# Designing a minibinder against a phosphotyrosine protein phosphatase I domain

The site on this phosphotyrosine protein phosphatase I domain-containing protein poses a mixed chemical problem. Exposed nonpolar side chains lie beside loop backbone, an arginine and acidic residues, so a binder has to cover greasy surface while compensating the polar groups it cuts off from water. All structures and binding outcomes here are computed, and none is measured.

Target sequence: MIKGTRNQLGNVSNRFQTNTKRILAVCSAGLLRSPTTANVLHKEFGFNTRACGSCKEFALIPISEALILWADEIVFVNHDNWFDLDEEEQNLIRDSEITVRILDIPDEHCWGEPDLEKEILSQWKSNKAATNL

Starting design, a 67-residue minibinder: NPMEEFIKILIERFKNFQGMSDSEFEKQLKEVLKISGGSLEEFKDKLLEQLEQNPELLEFFKRFIIQ

Predicted structure:
Amino acid sequence: MIKGTRNQLGNVSNRFQTNTKRILAVCSAGLLRSPTTANVLHKEFGFNTRACGSCKEFALIPISEALILWADEIVFVNHDNWFDLDEEEQNLIRDSEITVRILDIPDEHCWGEPDLEKEILSQWKSNKAATNL
Amino acid sequence: NPMEEFIKILIERFKNFQGMSDSEFEKQLKEVLKISGGSLEEFKDKLLEQLEQNPELLEFFKRFIIQ
């Protein structure tokens, strides 16, 4: 694995690095909900997925302009994660042609648990792209 | 070492599918960094070292540690 090549790390797990849809999943710390979201969407649909956190102070991989611009779609696991973004990030998302989905996944610790994966997938499938952010 | 002890607890919880909520993780990490005087980057490095001993966990977590 080539260390320090950040834009390739999400693609290492997707051996078919084609023009597949790029989805950025966002939770607070980037520990449970967004990695689970990225993993389940990758497993179920073959999307090119990445995970990050909206809490810049403590997120393991904080959201950034580079990650935003990489994405075709951004999935916030909770509306609080959208409101964590600063105005520049929110405006960048609003002004870009990025699809946004906001789920309602509670902050519980259910790492890799099938119920969490099922709930994420159910909400993602039924969720419509957010407007008037 | 407070960082090493926290990481050990975290690894054991993940092995047992007992996770930790984002808010609880952030609260505990903030305290650990304050007590140890360490940085988030130092925490990530130590976490990666311990995950190397747990290959299944490493494959899942590397997407958000070194991404």
């Amino acid at each position: 694995m080539i260390k320090g090549t950040r834009n390739q790390l999400g693609n290492v797990s997707n051996r078919f690095q084609t023009n597949t849809k790029r989805i950025l999943a966002v939770c607070s710390a980037g520990l449970l909900r967004s990695p689970t979201t990225a993993n389940v969407l990758h497993k179920e649909f073959g999307f090119n997925t990445r995970a990050c956190g909206s809490c810049k102070e403590f997120a393991l991989i904080p959201i950034s302009e580079a990650l935003i611009l990489w994405a075709d779609e951004i999935v916030f696991v909770n509306h609080d994660n959208w409101f964590d973004l600063d105005e520049e990030e929110q405006n960048l998302i609003r002004d870009s042609e990025i699809t946004v989905r906001i789920l309602d996944i509670p902050d519980e610790h259910c790492w890799g648990e099938p119920d969490l994966e099922k709930e994420i997938l159910s909400q993602w499938k039924s969720n419509k792209a957010a407007t008037n952010l | 070492n407070p960082m090493e002890e926290f990481i050990k607890i975290l690894i054991e919880r993940f092995k047992n599918f007992q996770g930790m909520s984002d808010s609880e993780f952030e609260k505990q990490l903030k305290e650990v960094l304050k007590i140890s005087g360490g940085s988030l980057e130092e925490f990530k490095d130590k976490l990666l070292e311990q995950l190397e001993q747990n290959p299944e966990l490493l494959e899942f977590f590397k997407r958000f540690i070194i991404q």

Edits are always to the binder. Each round applies them to the working design, the best so far, and is judged against it.

## 1. Q18->Y + L40->E

Binder Q18, in a loop, grazes target H109, while L40 in helix 3 lightly touches target E57, F58 and A59. These edits are predicted to make the binder far inferior to the working design.

The model finds no reliable pose. A carboxylate beside the target's acidic E57 and nonpolar F58 may be unwelcome, but the tyrosine could also be responsible.

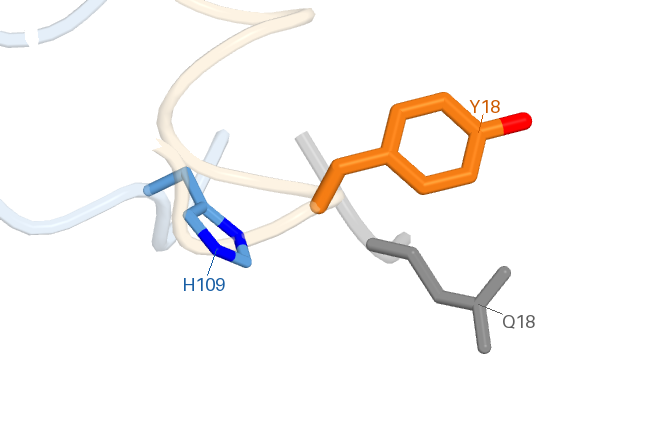
Q18->Y overlaid on the earlier pose near target H109, with the old side chain gray, the new one orange and target residues blue. Each close-up shows one of several predicted models, with close polar atoms joined by dashes; the text goes by what most predictions agree on, which may be fewer bonds.

## 2. E26->I + F64->Y

Binder E26 in helix 2 hydrogen-bonds to target S28 and rests against C55 and F58. Binder F64 in helix 4 sits on target P35. The computed verdict is a large gain, and both edits are carried forward.

Binder I26 gives up the hydrogen bond and packs against target S28, A29, C55 and F58, a largely nonpolar patch that plausibly prefers hydrocarbon to charge. Binder Y64 keeps target P35 and extends to A38 and N39. Either edit could account for the gain.

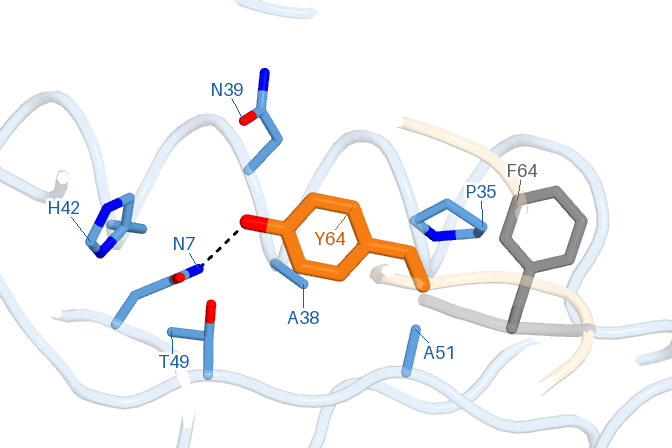
F64->Y with target P35, A38, N39 and H42.

## 3. S21->Q + R63->N

Binder loop residue S21 lies against target D107, and R63 in helix 4 hydrogen-bonds to target H42 and the G4 backbone. The predicted result is a large loss relative to the working design.

Binder Q21 hydrogen-bonds to the target's D107 backbone and reaches E108, while N63 has no lasting contact. Losing the arginine's bonds may matter, as may crowding from the longer glutamine.

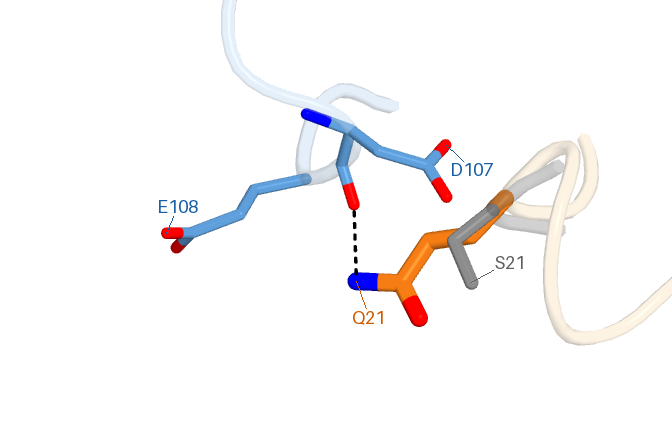
S21->Q with target D107 and E108.

## 4. F25->M + I65->L + Q67->L

Binder F25 in helix 2 nestles among target A29, L31 and L60. Binder I65 in helix 4 covers target L31, P35 and L60, and the terminal Q67 skims target I61. With these edits, we expect much looser binding.

The pose shifts. Binder M25 retains only target L31, L65 moves to target A51 and I61, and L67 meets target L60 and I61. The new side chains are all hydrophobic, so shape is the likelier problem.

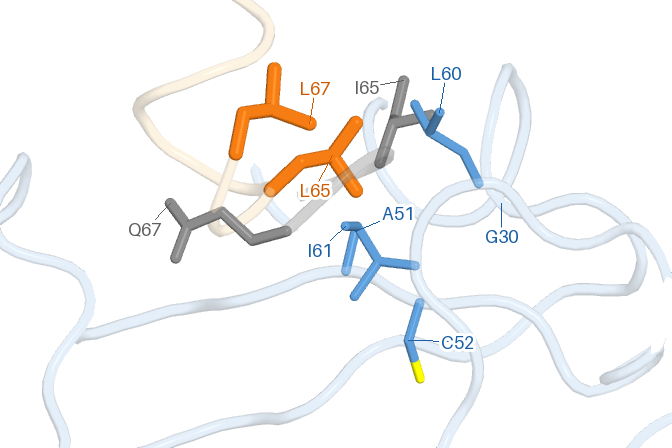
I65->L + Q67->L near target A51, L60 and I61, with the old binder overlaid on the new pose.

## 5. M20->I + E41->Q + I65->V

Binder loop residue M20 brushes target L31 and L32, E41 in helix 3 has no consistent partner, and I65 covers target L31, P35 and L60. The edits are predicted to make the binder superior, and all three join the working design.

Binder I20 settles on target H109, and Q41 still lacks a partner. Binder V65 keeps the isoleucine's contacts, suggesting that a smaller beta-branched residue suffices. Binder F17 gains a backbone hydrogen bond to target E113 and packing on P114. A better-seated loop may explain the improvement, though no edit is isolated.

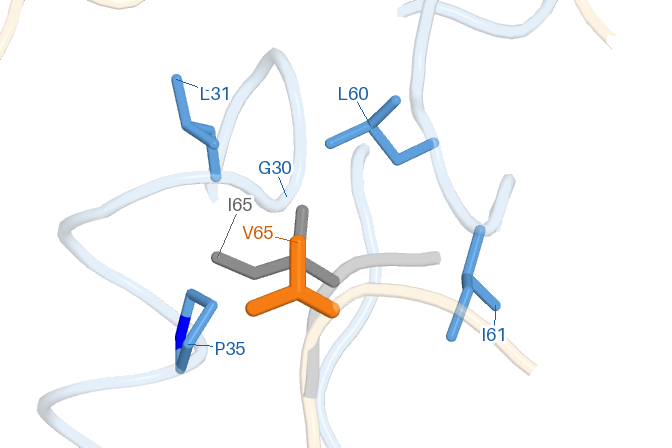
I65->V with target L31, P35 and L60.

## 6. D22->E + L57->I

Binder D22 in helix 2 forms a salt bridge with target R33 and hydrogen-bonds to the S28 and A29 backbone, while its own backbone bonds to target D107. Binder L57 in helix 4 has no regular contact. The modelled verdict is a large loss.

Binder E22 keeps these interactions and also reaches the target's L31 and L32 backbone. Binder I57 meets target W111, while F17 loses its hold on target E113 and P114. The contacts offer no clear explanation, though the longer acid may seat the binder less well.

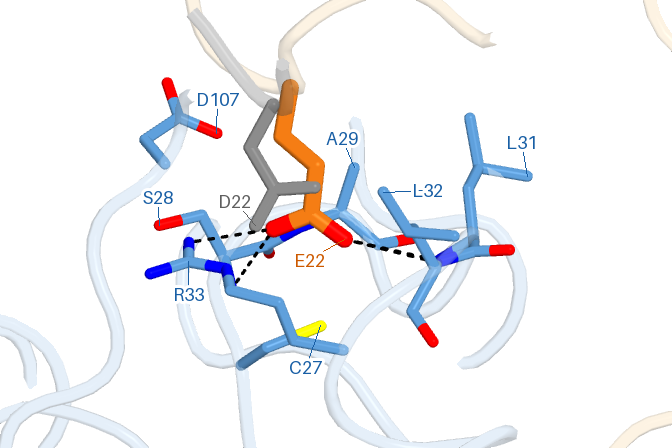
D22->E with target S28, A29, L31, L32, R33 and D107.

## 7. F17->M + F25->I + F60->K

Binder loop residue F17 contacts target E113 and P114, and F25 sits among target A29, L31 and L60. Binder F60 in helix 4 rests on target P35 and N39. Predicted binding falls far below that of the working design.

The binder repositions. Its M17 keeps only target E113, I25 keeps only target L31, and K60 forms a salt bridge with target E113. That charge pair apparently cannot make up for the lost aromatic packing.

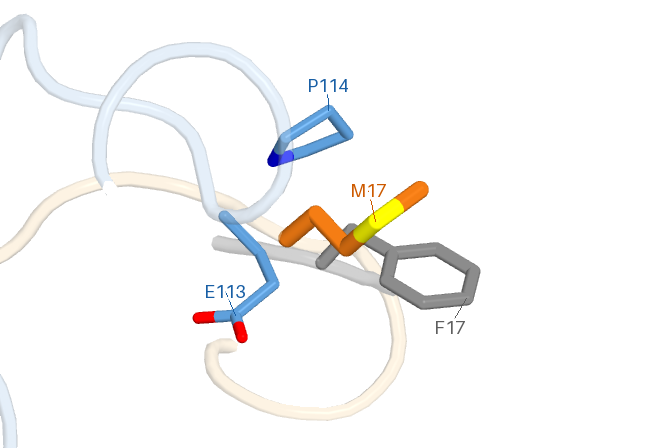
F17->M with target E113 and P114.

## 8. F43->Y + I66->Y

Binder F43 in helix 3 leans on target L60, and I66 in the tail just reaches target I61. Introducing the tyrosines gives much looser predicted binding.

In a shifted pose, binder Y43 merely grazes target L31, while Y66 takes up contact with target L60. A hydroxyl may suit position 43's nonpolar surroundings poorly, or the bulkier tail may displace the binder.

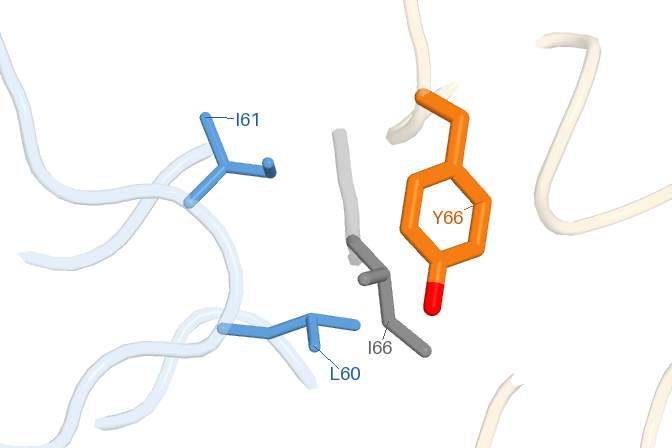
I66->Y near target L60 and I61, with the old binder overlaid on the new pose.

## 9. D22->P + I26->V + F60->Y

Binder D22 engages target R33, S28, A29 and D107. Binder I26 touches target A29, C55 and F58, and F60 touches target P35 and N39. The resulting binder is predicted to be far inferior.

No dependable pose emerges. Proline has neither a carboxylate nor a backbone NH, making it the leading suspect, although the other edits may contribute.

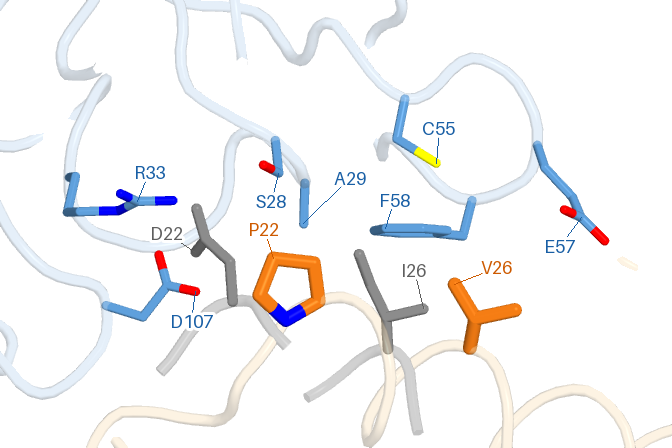
D22->P + I26->V with target S28, A29, R33, C55, F58 and D107.

## 10. L40->E + R63->Q

Binder L40 now packs against target F58, while R63 has no persistent partner. The computed verdict is a large loss.

The pose is uncertain, as in round 1. The shared edit is L40->E, which suggests that replacing this leucine with an acid is harmful, though it is never tested alone.

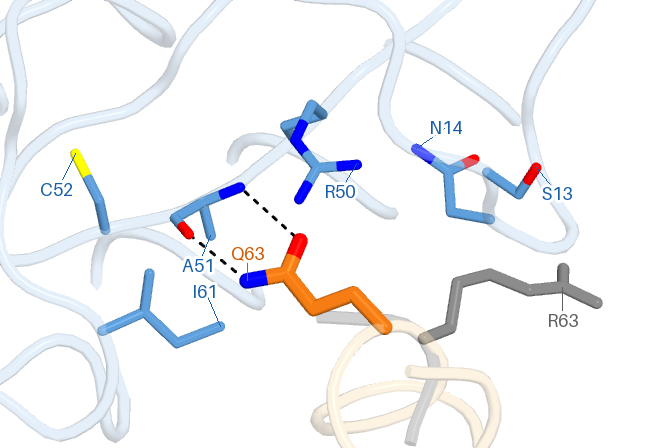
R63->Q with target S13, N14, R50 and I61.

## 11. S21->Y + F25->K + F60->L

Binder S21 lies against target D107 and E108, F25 against target A29, L31 and L60, and F60 against target P35 and N39. The variant shows a large predicted loss in binding.

It has no convincing pose. Burying lysine among nonpolar residues is probably costly, and methionine and isoleucine at position 25 also appear in losing variants. The effects of the other edits cannot be separated out.

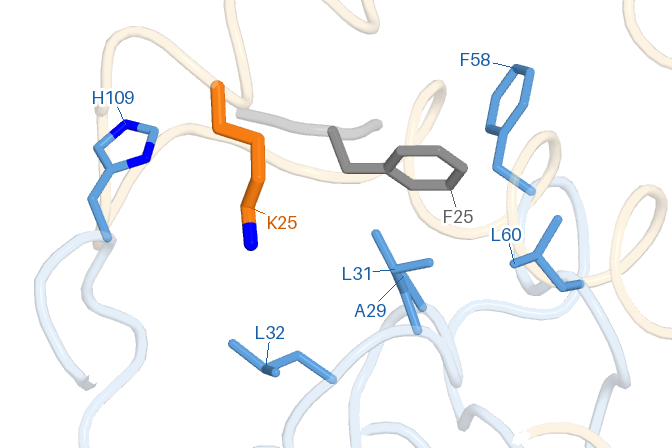
F25->K overlaid on the earlier pose near target A29, L31 and L60.

## 12. I20->L + R63->K + I66->V

Binder I20 rests on target H109, R63 has no fixed partner, and I66 skims target I61. With these edits, we expect binding to stay about level, and the working design is unchanged.

Binder L20 lightly touches target L31, L32 and H109, K63 finds no partner, and V66 still skims target I61. Conservative changes at these mostly peripheral positions seem tolerated.

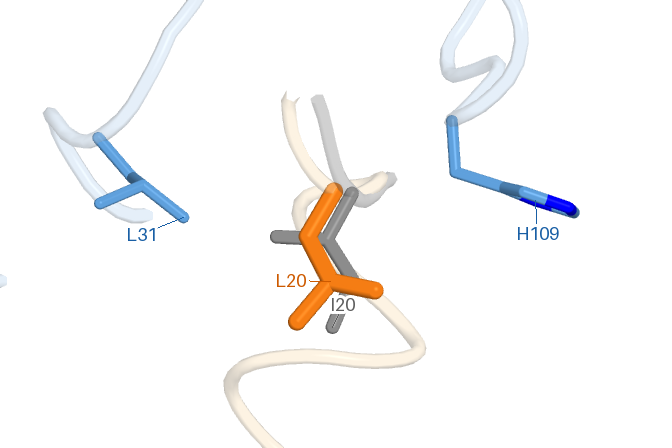
I20->L with target L31 and H109.

## 13. G19->P + S23->E + L57->I

Binder loop residue G19 grazes target L32, H109 and W111. Binder S23 in helix 2 hydrogen-bonds to target D107 through both backbone and side chain, and L57 has no regular contact. The edited binder is predicted to be superior and becomes the working design.

Binder P19 packs against target C110, I57 and F14 reach target W111, and I20 settles onto target L31 and L32. Proline may stiffen the loop in a useful shape. Binder E23 keeps the backbone bond but puts a like charge near target D107, so it may simply be tolerated. Since L57->I also appears in round 6, suspicion there shifts toward D22->E.

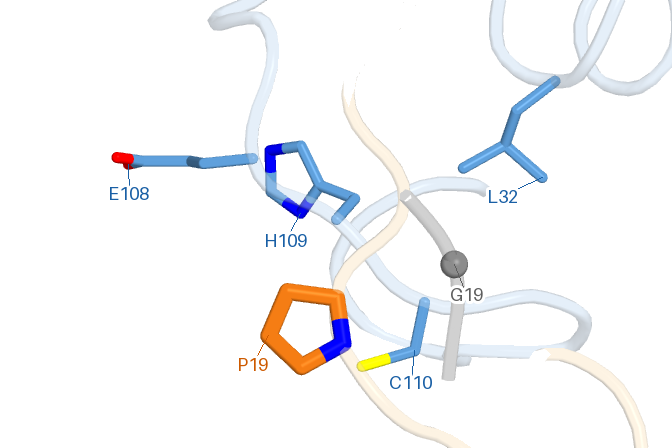
G19->P with target L32, E108, H109 and C110.

## 14. E59->S + Y64->F

In helix 4, binder E59 brushes target R15, while Y64 covers target P35, A38 and N39 and hydrogen-bonds to N39. The modelled verdict is a large loss.

The pose moves and neither new residue holds a contact. Binder I20 also loses its packing on target L31 and L32 and its backbone bond to H109. The tyrosine hydroxyl may fix helix 4 in place, consistent with round 2, though removing the acid could also count.

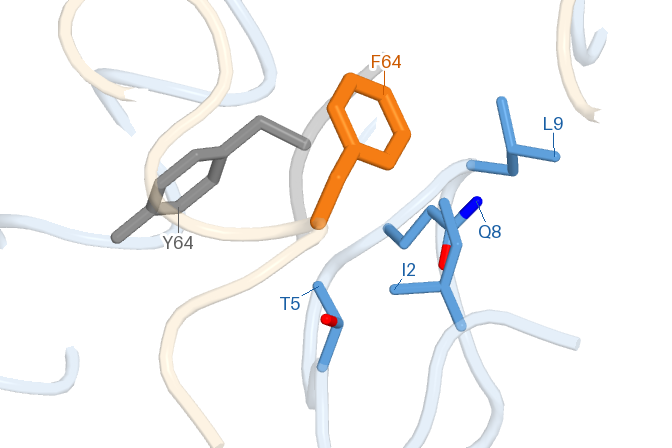
Y64->F near target I2, T5, Q8 and L9, with the old binder overlaid on the new pose.

## 15. F17->W + R63->E + V65->Y

Binder F17 now rests on target W111, R63 lies near the like-charged target R15, and V65 covers target L31, P35 and L60. The computed outcome is a large loss relative to the working design.

Binder W17 moves to target E113, and E63 only grazes target R6 and N7. Binder Y65 hydrogen-bonds to the target's G30 backbone and packs on L60 and I61, abandoning L31 and P35. As with leucine in round 4, this position seems to fit less well without beta-branching.

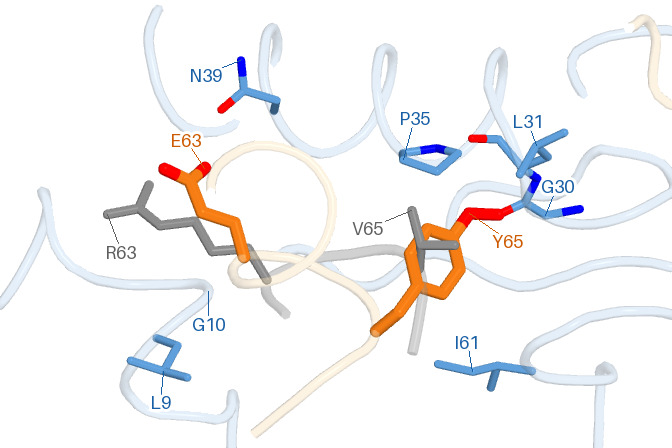
V65->Y + R63->E with target G30, L31, P35 and I61.

## 16. L33->I + Y64->M

Binder L33 in helix 2 touches target F58, and Y64 spans target P35, A38 and N39. With this pair, we expect much looser binding.

Binder I33 loses its contact, and the pose shifts. Binder M64 touches target G30, P35, A51, L60 and I61 but leaves N39, while I20 loses the same contacts as in round 14. Broad nonpolar contact apparently does not replace the tyrosine's hydrogen bond, though L33->I may share the blame.

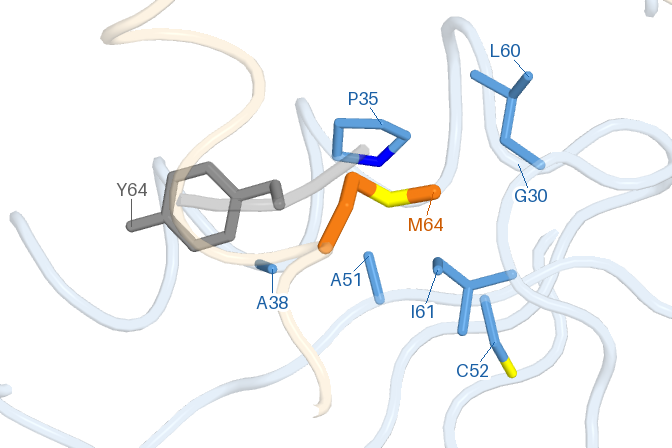
Y64->M with target G30, P35, A51, L60 and I61.

## The resulting design

The best design comes from round 13 and carries G19->P + M20->I + S23->E + E26->I + E41->Q + L57->I + F64->Y + I65->V. It is predicted to bind far better than the start, with a confidently modelled interface.

Final sequence: NPMEEFIKILIERFKNFQPISDEEFIKQLKEVLKISGGSLQEFKDKLLEQLEQNPEILEFFKRYVIQ

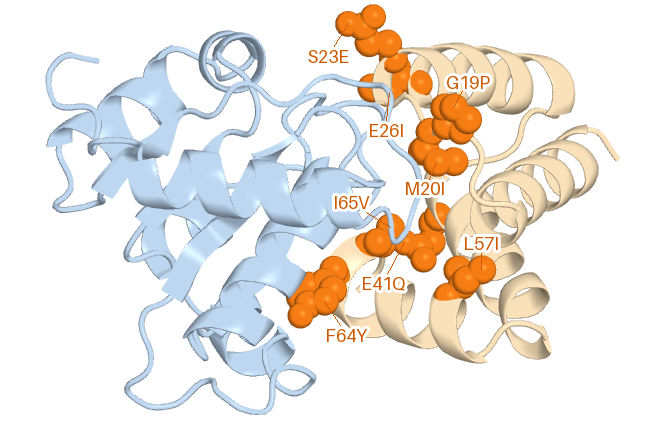
The final complex, with the target pale blue, the binder pale orange and side chains that differ from the start as orange spheres.

## What this target wants

Edits come in groups, so single-position preferences are inferences. The predictions favor a short acid at binder position 22, pairing with target R33 and the S28 and A29 backbone, surrounded by closely fitted nonpolar side chains. Binder F25 and a compact, beta-branched residue at 65 cover target L31 and L60, helped by F43 on L60. Binder I26, L29 and L33 cover target F58.

The predictions also favor tyrosine at binder position 64, packing on target P35 and hydrogen-bonding to N39. Binder P19 and an aliphatic residue at 20 fit against target C110 and H109, while binder F14, F17, I57 and F60 gather around target W111.

They disfavor lengthening or removing binder D22, enlarging S21, putting an acid at 40, adding bulk at 65, and replacing the aromatics at 17, 25, 60 or 64. Edits that add contacts while shifting the whole pose consistently fare worse in these predictions.